Mutating a nanobody against a Paenibacillus HPr domain-containing protein

Target sequence: MKSHEFVIHSEVSRDDLIAVFQKATHFTSDIQIYFDHHFIEHAVDAKSLVGVMLVPVDSGTKIRIEAKGDDEEEALSFIIQLLEACK

Starting nanobody, numbered sequentially along the chain: QVQLVESGGGLVQAGGSLRLSCAASGSISKINSMGWYRQAPGKERELVAAILSGGYPIYADSVKGRFTISRDNAKNTVYLQMNSLKPEDTAVYYCNFLNFESEGSELGVSSYWGKGTPVTVSS

Here is the predicted structure of the unmutated complex.
């Protein structure tokens, strides 16, 4: 398992987030997005459109992305690069 | 630390071609990403293309079909072949390098930028 914390900035839209994680379906690893809402940690399946739509996109929101599987580093590095490209 | 050396910019007429190169040296991890961003005067820097060490390419919609990104992993060098150039492609083009390092369960990321190479496309 590998993880990375990303802070949502104002240039990242919900459509950007959806597009990034829809491309992640190329990887076989399980990918989860963790975020806090009202002091409770929530987790959503990053390969699920419905799941990704629930992630807050307000500027300053911290999300933690975890990948677990044979291609976990490749999957996570791919996602990080696409999120950095939204800047 | 990673050092980046860019080359290949210049002045070209619309419809022409240029090839950009960027060589990375230093502490390069097995998983990394190389790419190109551009910034025109008065505009924000935008992605042009990127390519992961495994060879997966990413293109901005505005350059799809005209630009081709490639890399030579043995030389740690990324190339951008720019064909059918238009005046709106005029910008300073920056090489970007993302270095990914694993520390336990954390995947760390370091970002490096070249100094930029100007591209001018005249009508």

All structures and binding effects here come from computation, and none from measurement.

What does Leu52→Tyr/Gly104→Asn/Val109→Leu do to the starting design? It is predicted to diminish binding sharply. Leu52 in CDR2 originally rests on target Phe78 and Gln81, while in CDR3 the Gly104 backbone hydrogen-bonds to target Lys2 and Val109 meets target His4 and Ile80. All three replacements are larger, so crowding is possible, but no reliable pose emerges to show it.

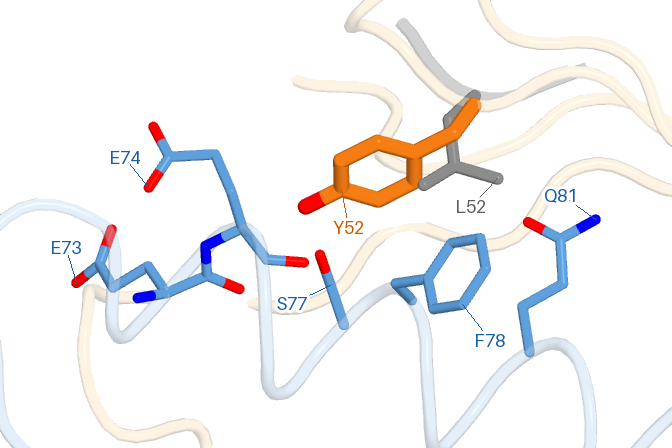
Leu52→Tyr overlaid near target Phe78 and Gln81, with the old side chain gray, the new one orange and target residues blue. Dashes in these pictures mark polar contacts in a single prediction; the text goes by what most predictions agree on, which may be fewer bonds.

How does Tyr56→Leu/Ser105→Gly fare? Predicted affinity falls steeply, and the variant cannot be placed with confidence. The change removes a CDR2 ring lying against target His26 and Phe78, and may loosen CDR3 where Ser105 pairs its backbone with target Ser3.

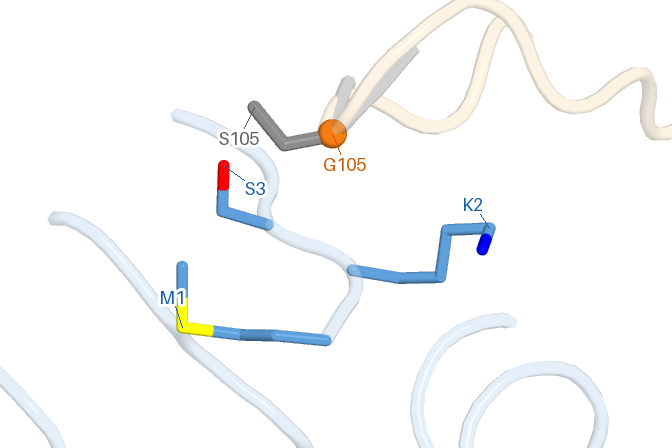
Ser105→Gly beside target Met1, Lys2 and Ser3.

What comes of Ile31→Gly/Phe100→Val? The pair is computed to be favorable and becomes the running best. In CDR1, position 31 gives up its packing on target Glu73 and only grazes target Ser77 and Gln81. Val100 keeps phenylalanine's contacts with target Ser77 and Ile80, and binder Leu52 and Tyr56 now reach target Leu82. Less bulk may let the loops settle better against this helix.

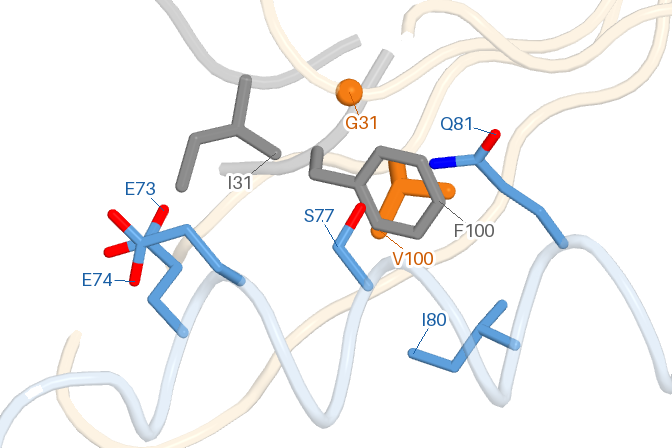
Phe100→Val and Ile31→Gly near target Glu73, Ser77 and Ile80.

And Ser102→Val/Leu107→Arg, both in CDR3? This variant is expected to be a much weaker binder, with no dependable pose. Valine lacks the hydroxyl with which Ser102 hydrogen-bonds to target Lys2. Arginine brings a charge where Leu107 nestles among target Glu73, Leu76, Ser77 and Ile80, a partly hydrophobic patch that may not suit it.

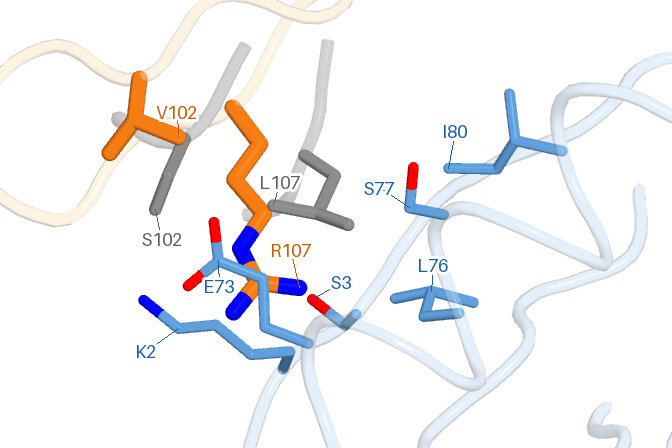
Leu107→Arg and Ser102→Val overlaid near target Lys2, Leu76 and Ile80.

Where does Leu52→Gly/Val100→Phe/Glu103→Ser lead? It is inferior to the running best by the score. Glycine forfeits leucine's packing on target Phe78, Gln81 and Leu82, a plausible cost. The restored Phe100 touches the same target residues as valine, and position 103 has no lasting contact in either form.

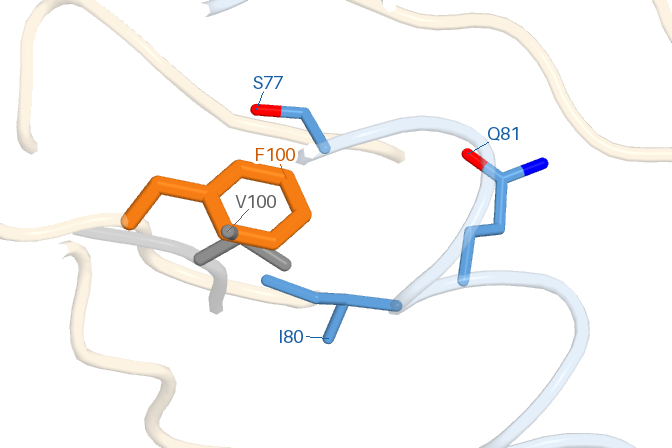
Val100→Phe beside target Ser77, Ile80 and Gln81.

What about Pro57→Ala alone? It is computed to be strongly unfavorable. Neither residue at this CDR2 position keeps in touch with the target, so direct contacts offer no explanation. Elsewhere, binder Leu52 loses target Leu82, and binder Val109 trades target Glu84 for His4, which hints at an indirect effect through loop shape.

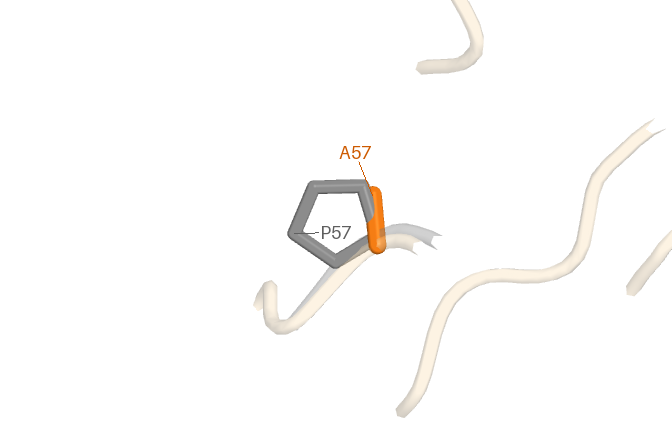
Pro57→Ala in overlay, with no target residue near enough to draw.

What happens with Lys30→Tyr/Leu98→Glu/Leu107→Tyr? Predicted affinity falls a long way, and the nanobody docks differently. Leu98 leaves target Gln81 and Glu84, and its replacement hydrogen-bonds to target Ser48 and the Leu49 backbone. Tyr107 lands on target Phe35, His42 and Leu54, while position 30 loses its faint touch on target Glu74. Repulsion between the new glutamate and target Glu84 may disfavor the original site.

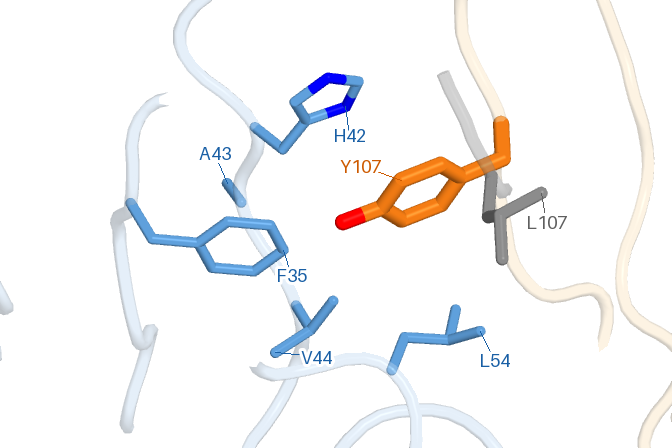
Leu107→Tyr in overlay with target Phe35, His42 and Leu54.

How does Leu52→Phe/Ser102→Asp/Val109→Leu compare with the running best? It is far inferior by the score. Larger side chains replace those on target Phe78 and Glu84, at positions 52 and 109. Asp102 could in principle form a salt bridge with target Lys2, but no trustworthy pose supports that.

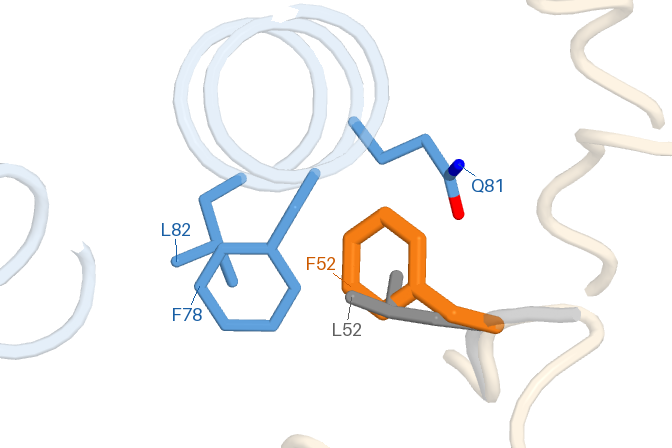
Leu52→Phe overlaid near target Phe78, Gln81 and Leu82.

What is the effect of Asn32→Tyr/Leu52→Tyr? The pair is predicted to diminish binding greatly and leaves the pose uncertain. Asn32 in CDR1 just brushes target Gln81, which Leu52 also contacts, so two large rings might compete for room there.

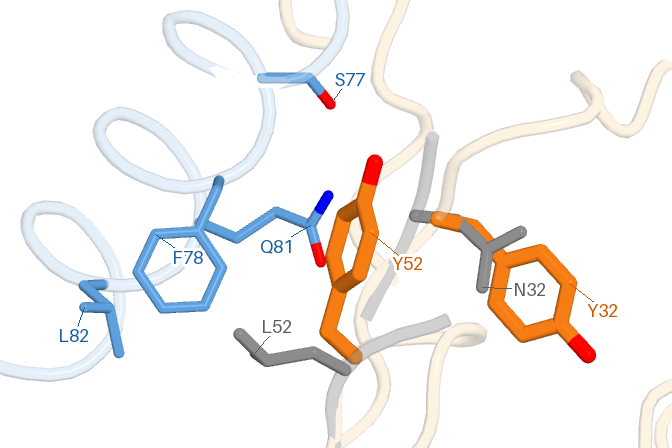
Leu52→Tyr and Asn32→Tyr overlaid near target Phe78 and Gln81.

And Leu52→Phe/Ile58→Gly/Ser102→Val? A far weaker binder is expected, again without a credible pose. Besides enlarging position 52, the variant strips away the CDR2 isoleucine covering target Leu82 and the hydroxyl bonded to target Lys2. Any of these could contribute.

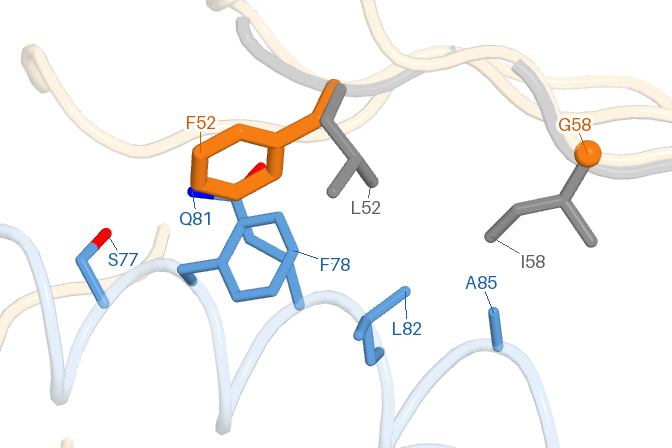
Leu52→Phe and Ile58→Gly overlaid near target Phe78 and Leu82.

What follows from Leu52→Arg/Ser102→Ala/Ser105→Gly? The combination is computed to be very unfavorable, and its placement is unresolved. It puts a long, charged side chain where leucine meets hydrophobic target Phe78 and Leu82. It also alters both serines that hold CDR3 to the target's first strand, at Lys2 and Ser3.

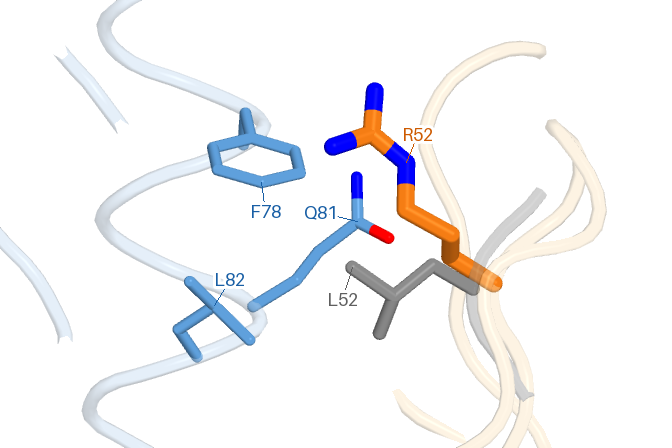
Leu52→Arg overlaid near target Phe78, Gln81 and Leu82.

What does Val100→Pro do by itself? Predicted affinity falls drastically, with no convincing pose. Valine sits against target Ser77 and Ile80. Proline is similar in size but restricts the backbone and lacks an amide hydrogen, so it probably distorts CDR3.

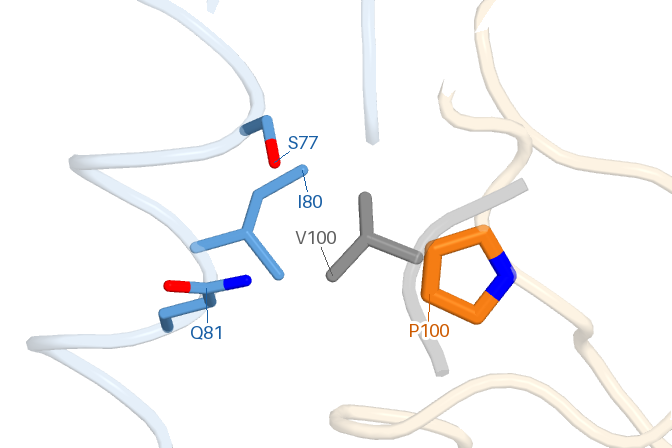
Val100→Pro beside target Ser77, Ile80 and Gln81.

How does Leu52→Tyr/Ser102→Arg turn out? It is much inferior by the score and yields no firm pose. Arginine could repel target Lys2, the serine's former partner, and tyrosine may crowd target Phe78. Each enlargement of position 52 has come with other mutations, so its own cost remains uncertain.

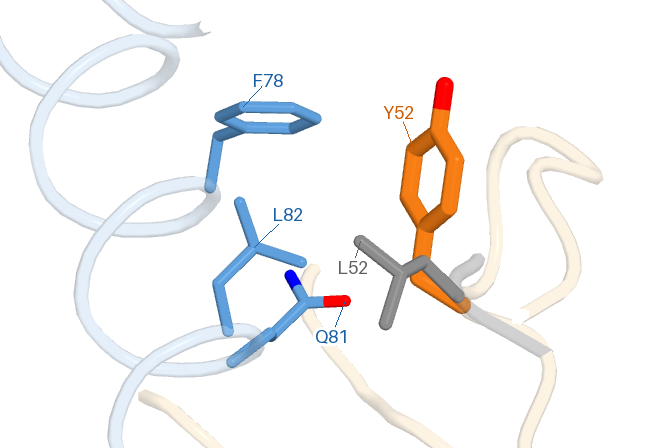
Leu52→Tyr overlaid near target Phe78, Gln81 and Leu82.

What about Leu52→Ser/Pro57→Ala/Ser105→Gln? This set is predicted to boost binding and is carried forward as the running best. The pose shifts: Ser52 keeps target Phe78, lets go of target Gln81 and Leu82, and hydrogen-bonds to target Glu74, a bond that neither leucine's nor glycine's side chain can offer. The backbones of binder Ser33 and Met34 now bond to target Gln81, and Gln105 preserves the pairing with target Ser3. Ala57 still makes no steady contact, and its poor showing alone in an earlier round suggests that its effect depends on its neighbors.

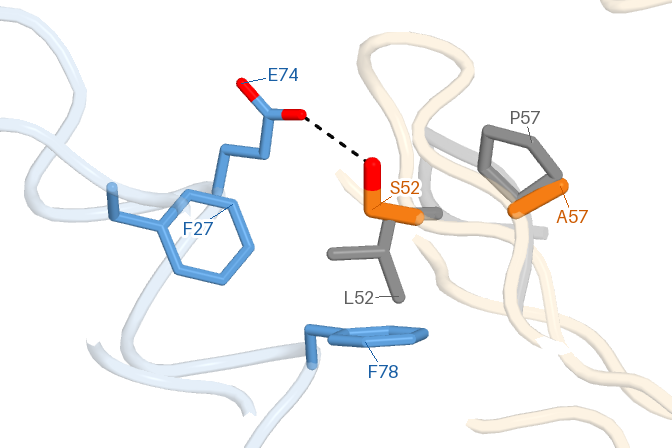
Leu52→Ser and Pro57→Ala in overlay with target Phe27, Glu74 and Phe78.

What does Ser33→Arg bring to CDR1? It is expected to make a much weaker binder. Serine lies against target Phe78 and Gln81, with a backbone bond to the latter. Arginine stretches toward target Glu84 and Ala85 and bonds to the Glu84 backbone, but both binder backbone bonds to target Gln81 vanish. The space seems to suit a short side chain.

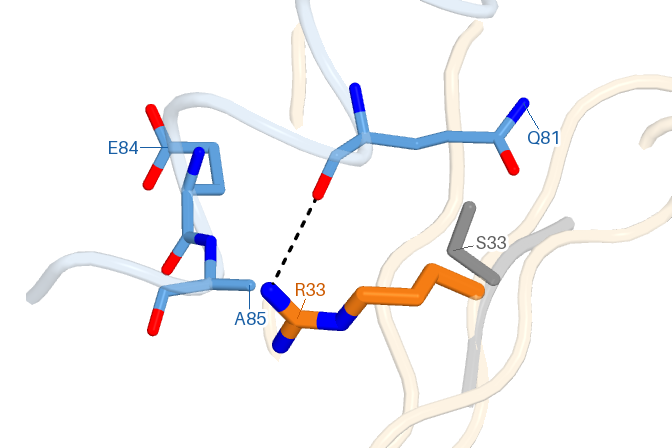
Ser33→Arg in overlay with target Gln81, Glu84 and Ala85.

And Leu107→Phe? Predicted affinity rises, making this the running best. Leucine touches target Glu73, Leu76 and Ser77 and makes backbone bonds to target Ser3 and His4, whereas phenylalanine simply rests on His4, whose ring suits an aromatic partner. The benefit may be partly indirect: although some other backbone bonds are lost, binder Gly31 gains one to target Glu73, and the binder's Ser33 side chain bonds to target Gln81.

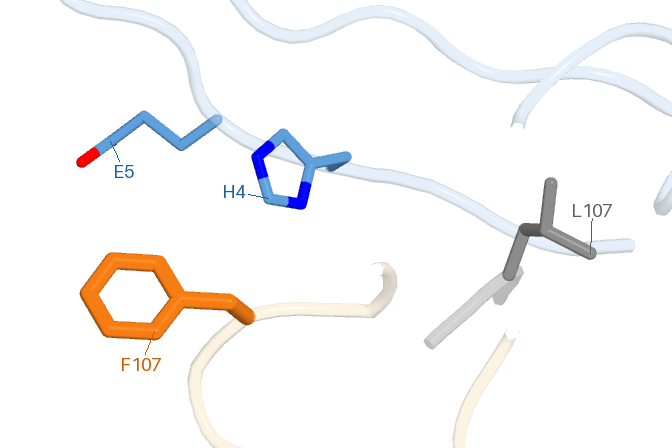
Leu107→Phe in overlay with target His4 and Glu5.

What changes with Ile58→Gln/Ser111→Thr? Predicted binding stays about level, so the running best stands. Gln58 retains isoleucine's packing on target Lys23, Phe78 and Leu82 and adds a hydrogen bond to Lys23. In CDR3, Thr111 turns a glancing contact with target Glu84 into another hydrogen bond. Such bonds may do little more than replace those made to water.

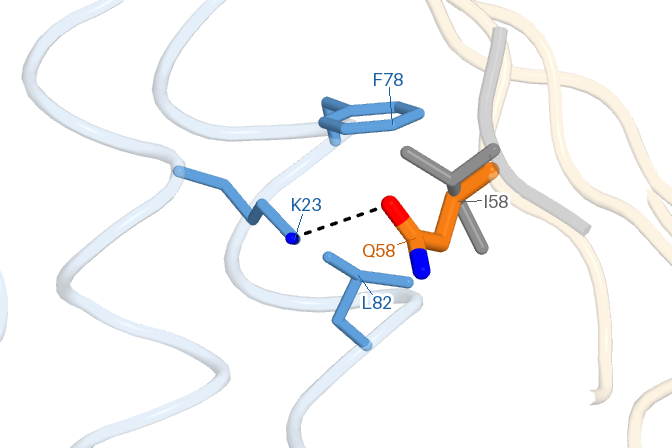
Ile58→Gln beside target Lys23, Phe78 and Leu82.

How does Gly54→Ser/Tyr56→Ile/Val109→Pro do? It is computed to be highly unfavorable. Ser54 adds a side-chain bond to target Glu74, but Ile56 keeps only target His26 and Phe27, losing tyrosine's reach to target Lys23 and Phe78. Pro109 still touches target His4 but loses the backbone bond to it, along with packing on target Leu76 and Ile80. These losses probably outweigh the gain.

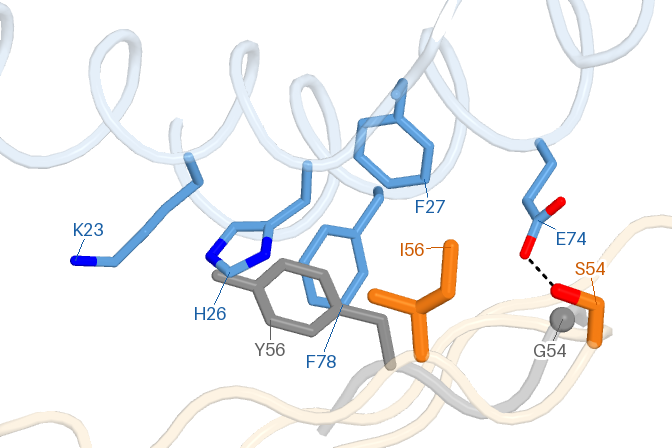
Tyr56→Ile and Gly54→Ser near target His26, Phe27, Glu74 and Phe78.

The best design overall carries Ile31→Gly/Leu52→Ser/Pro57→Ala/Phe100→Val/Ser105→Gln/Leu107→Phe. It is far superior to the start by the score, and its interface is modelled with confidence.

Final sequence: QVQLVESGGGLVQAGGSLRLSCAASGSISKGNSMGWYRQAPGKERELVAAISSGGYAIYADSVKGRFTISRDNAKNTVYLQMNSLKPEDTAVYYCNFLNVESEGQEFGVSSYWGKGTPVTVSS

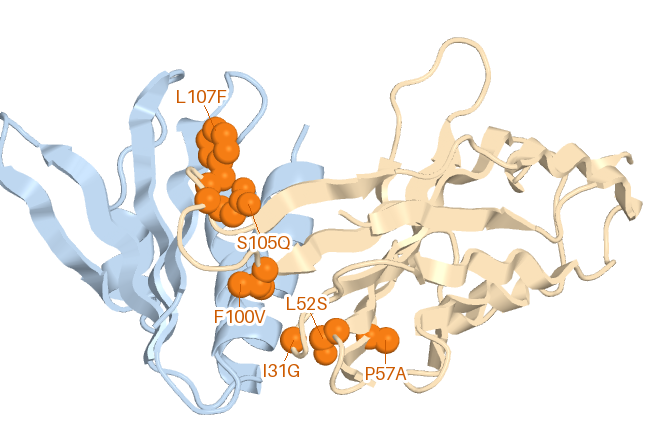
The whole final complex, with the target pale blue, the binder pale orange and the changed side chains as orange spheres.

What does this target want from a binder? The predictions favor small residues close to the helix running from target Glu73 to Ala85: binder Gly31 and Ser33 bonding to target Glu73, Ser77 and Gln81, and binder Ser52 and Gly54 bonding to target Glu74. Around them, they favor aromatic Tyr56 over target His26, Phe27 and Phe78, and a side chain at binder position 58 long enough to cover target Leu82. In CDR3, they favor aliphatic Leu98, Val100 and Val109 along the helix, with Phe107 on target His4. Framework Tyr37 and Leu47 cover target Ala85.

The predictions argue most directly against arginine at binder position 33, proline at 100, and alanine at 57 without accompanying changes. Bulk at 52, replacing Tyr56 or Ser102, and charge at 98 or 107 also look risky, though each appears only in combination. Extra hydrogen bonds alone do not assure better predicted binding.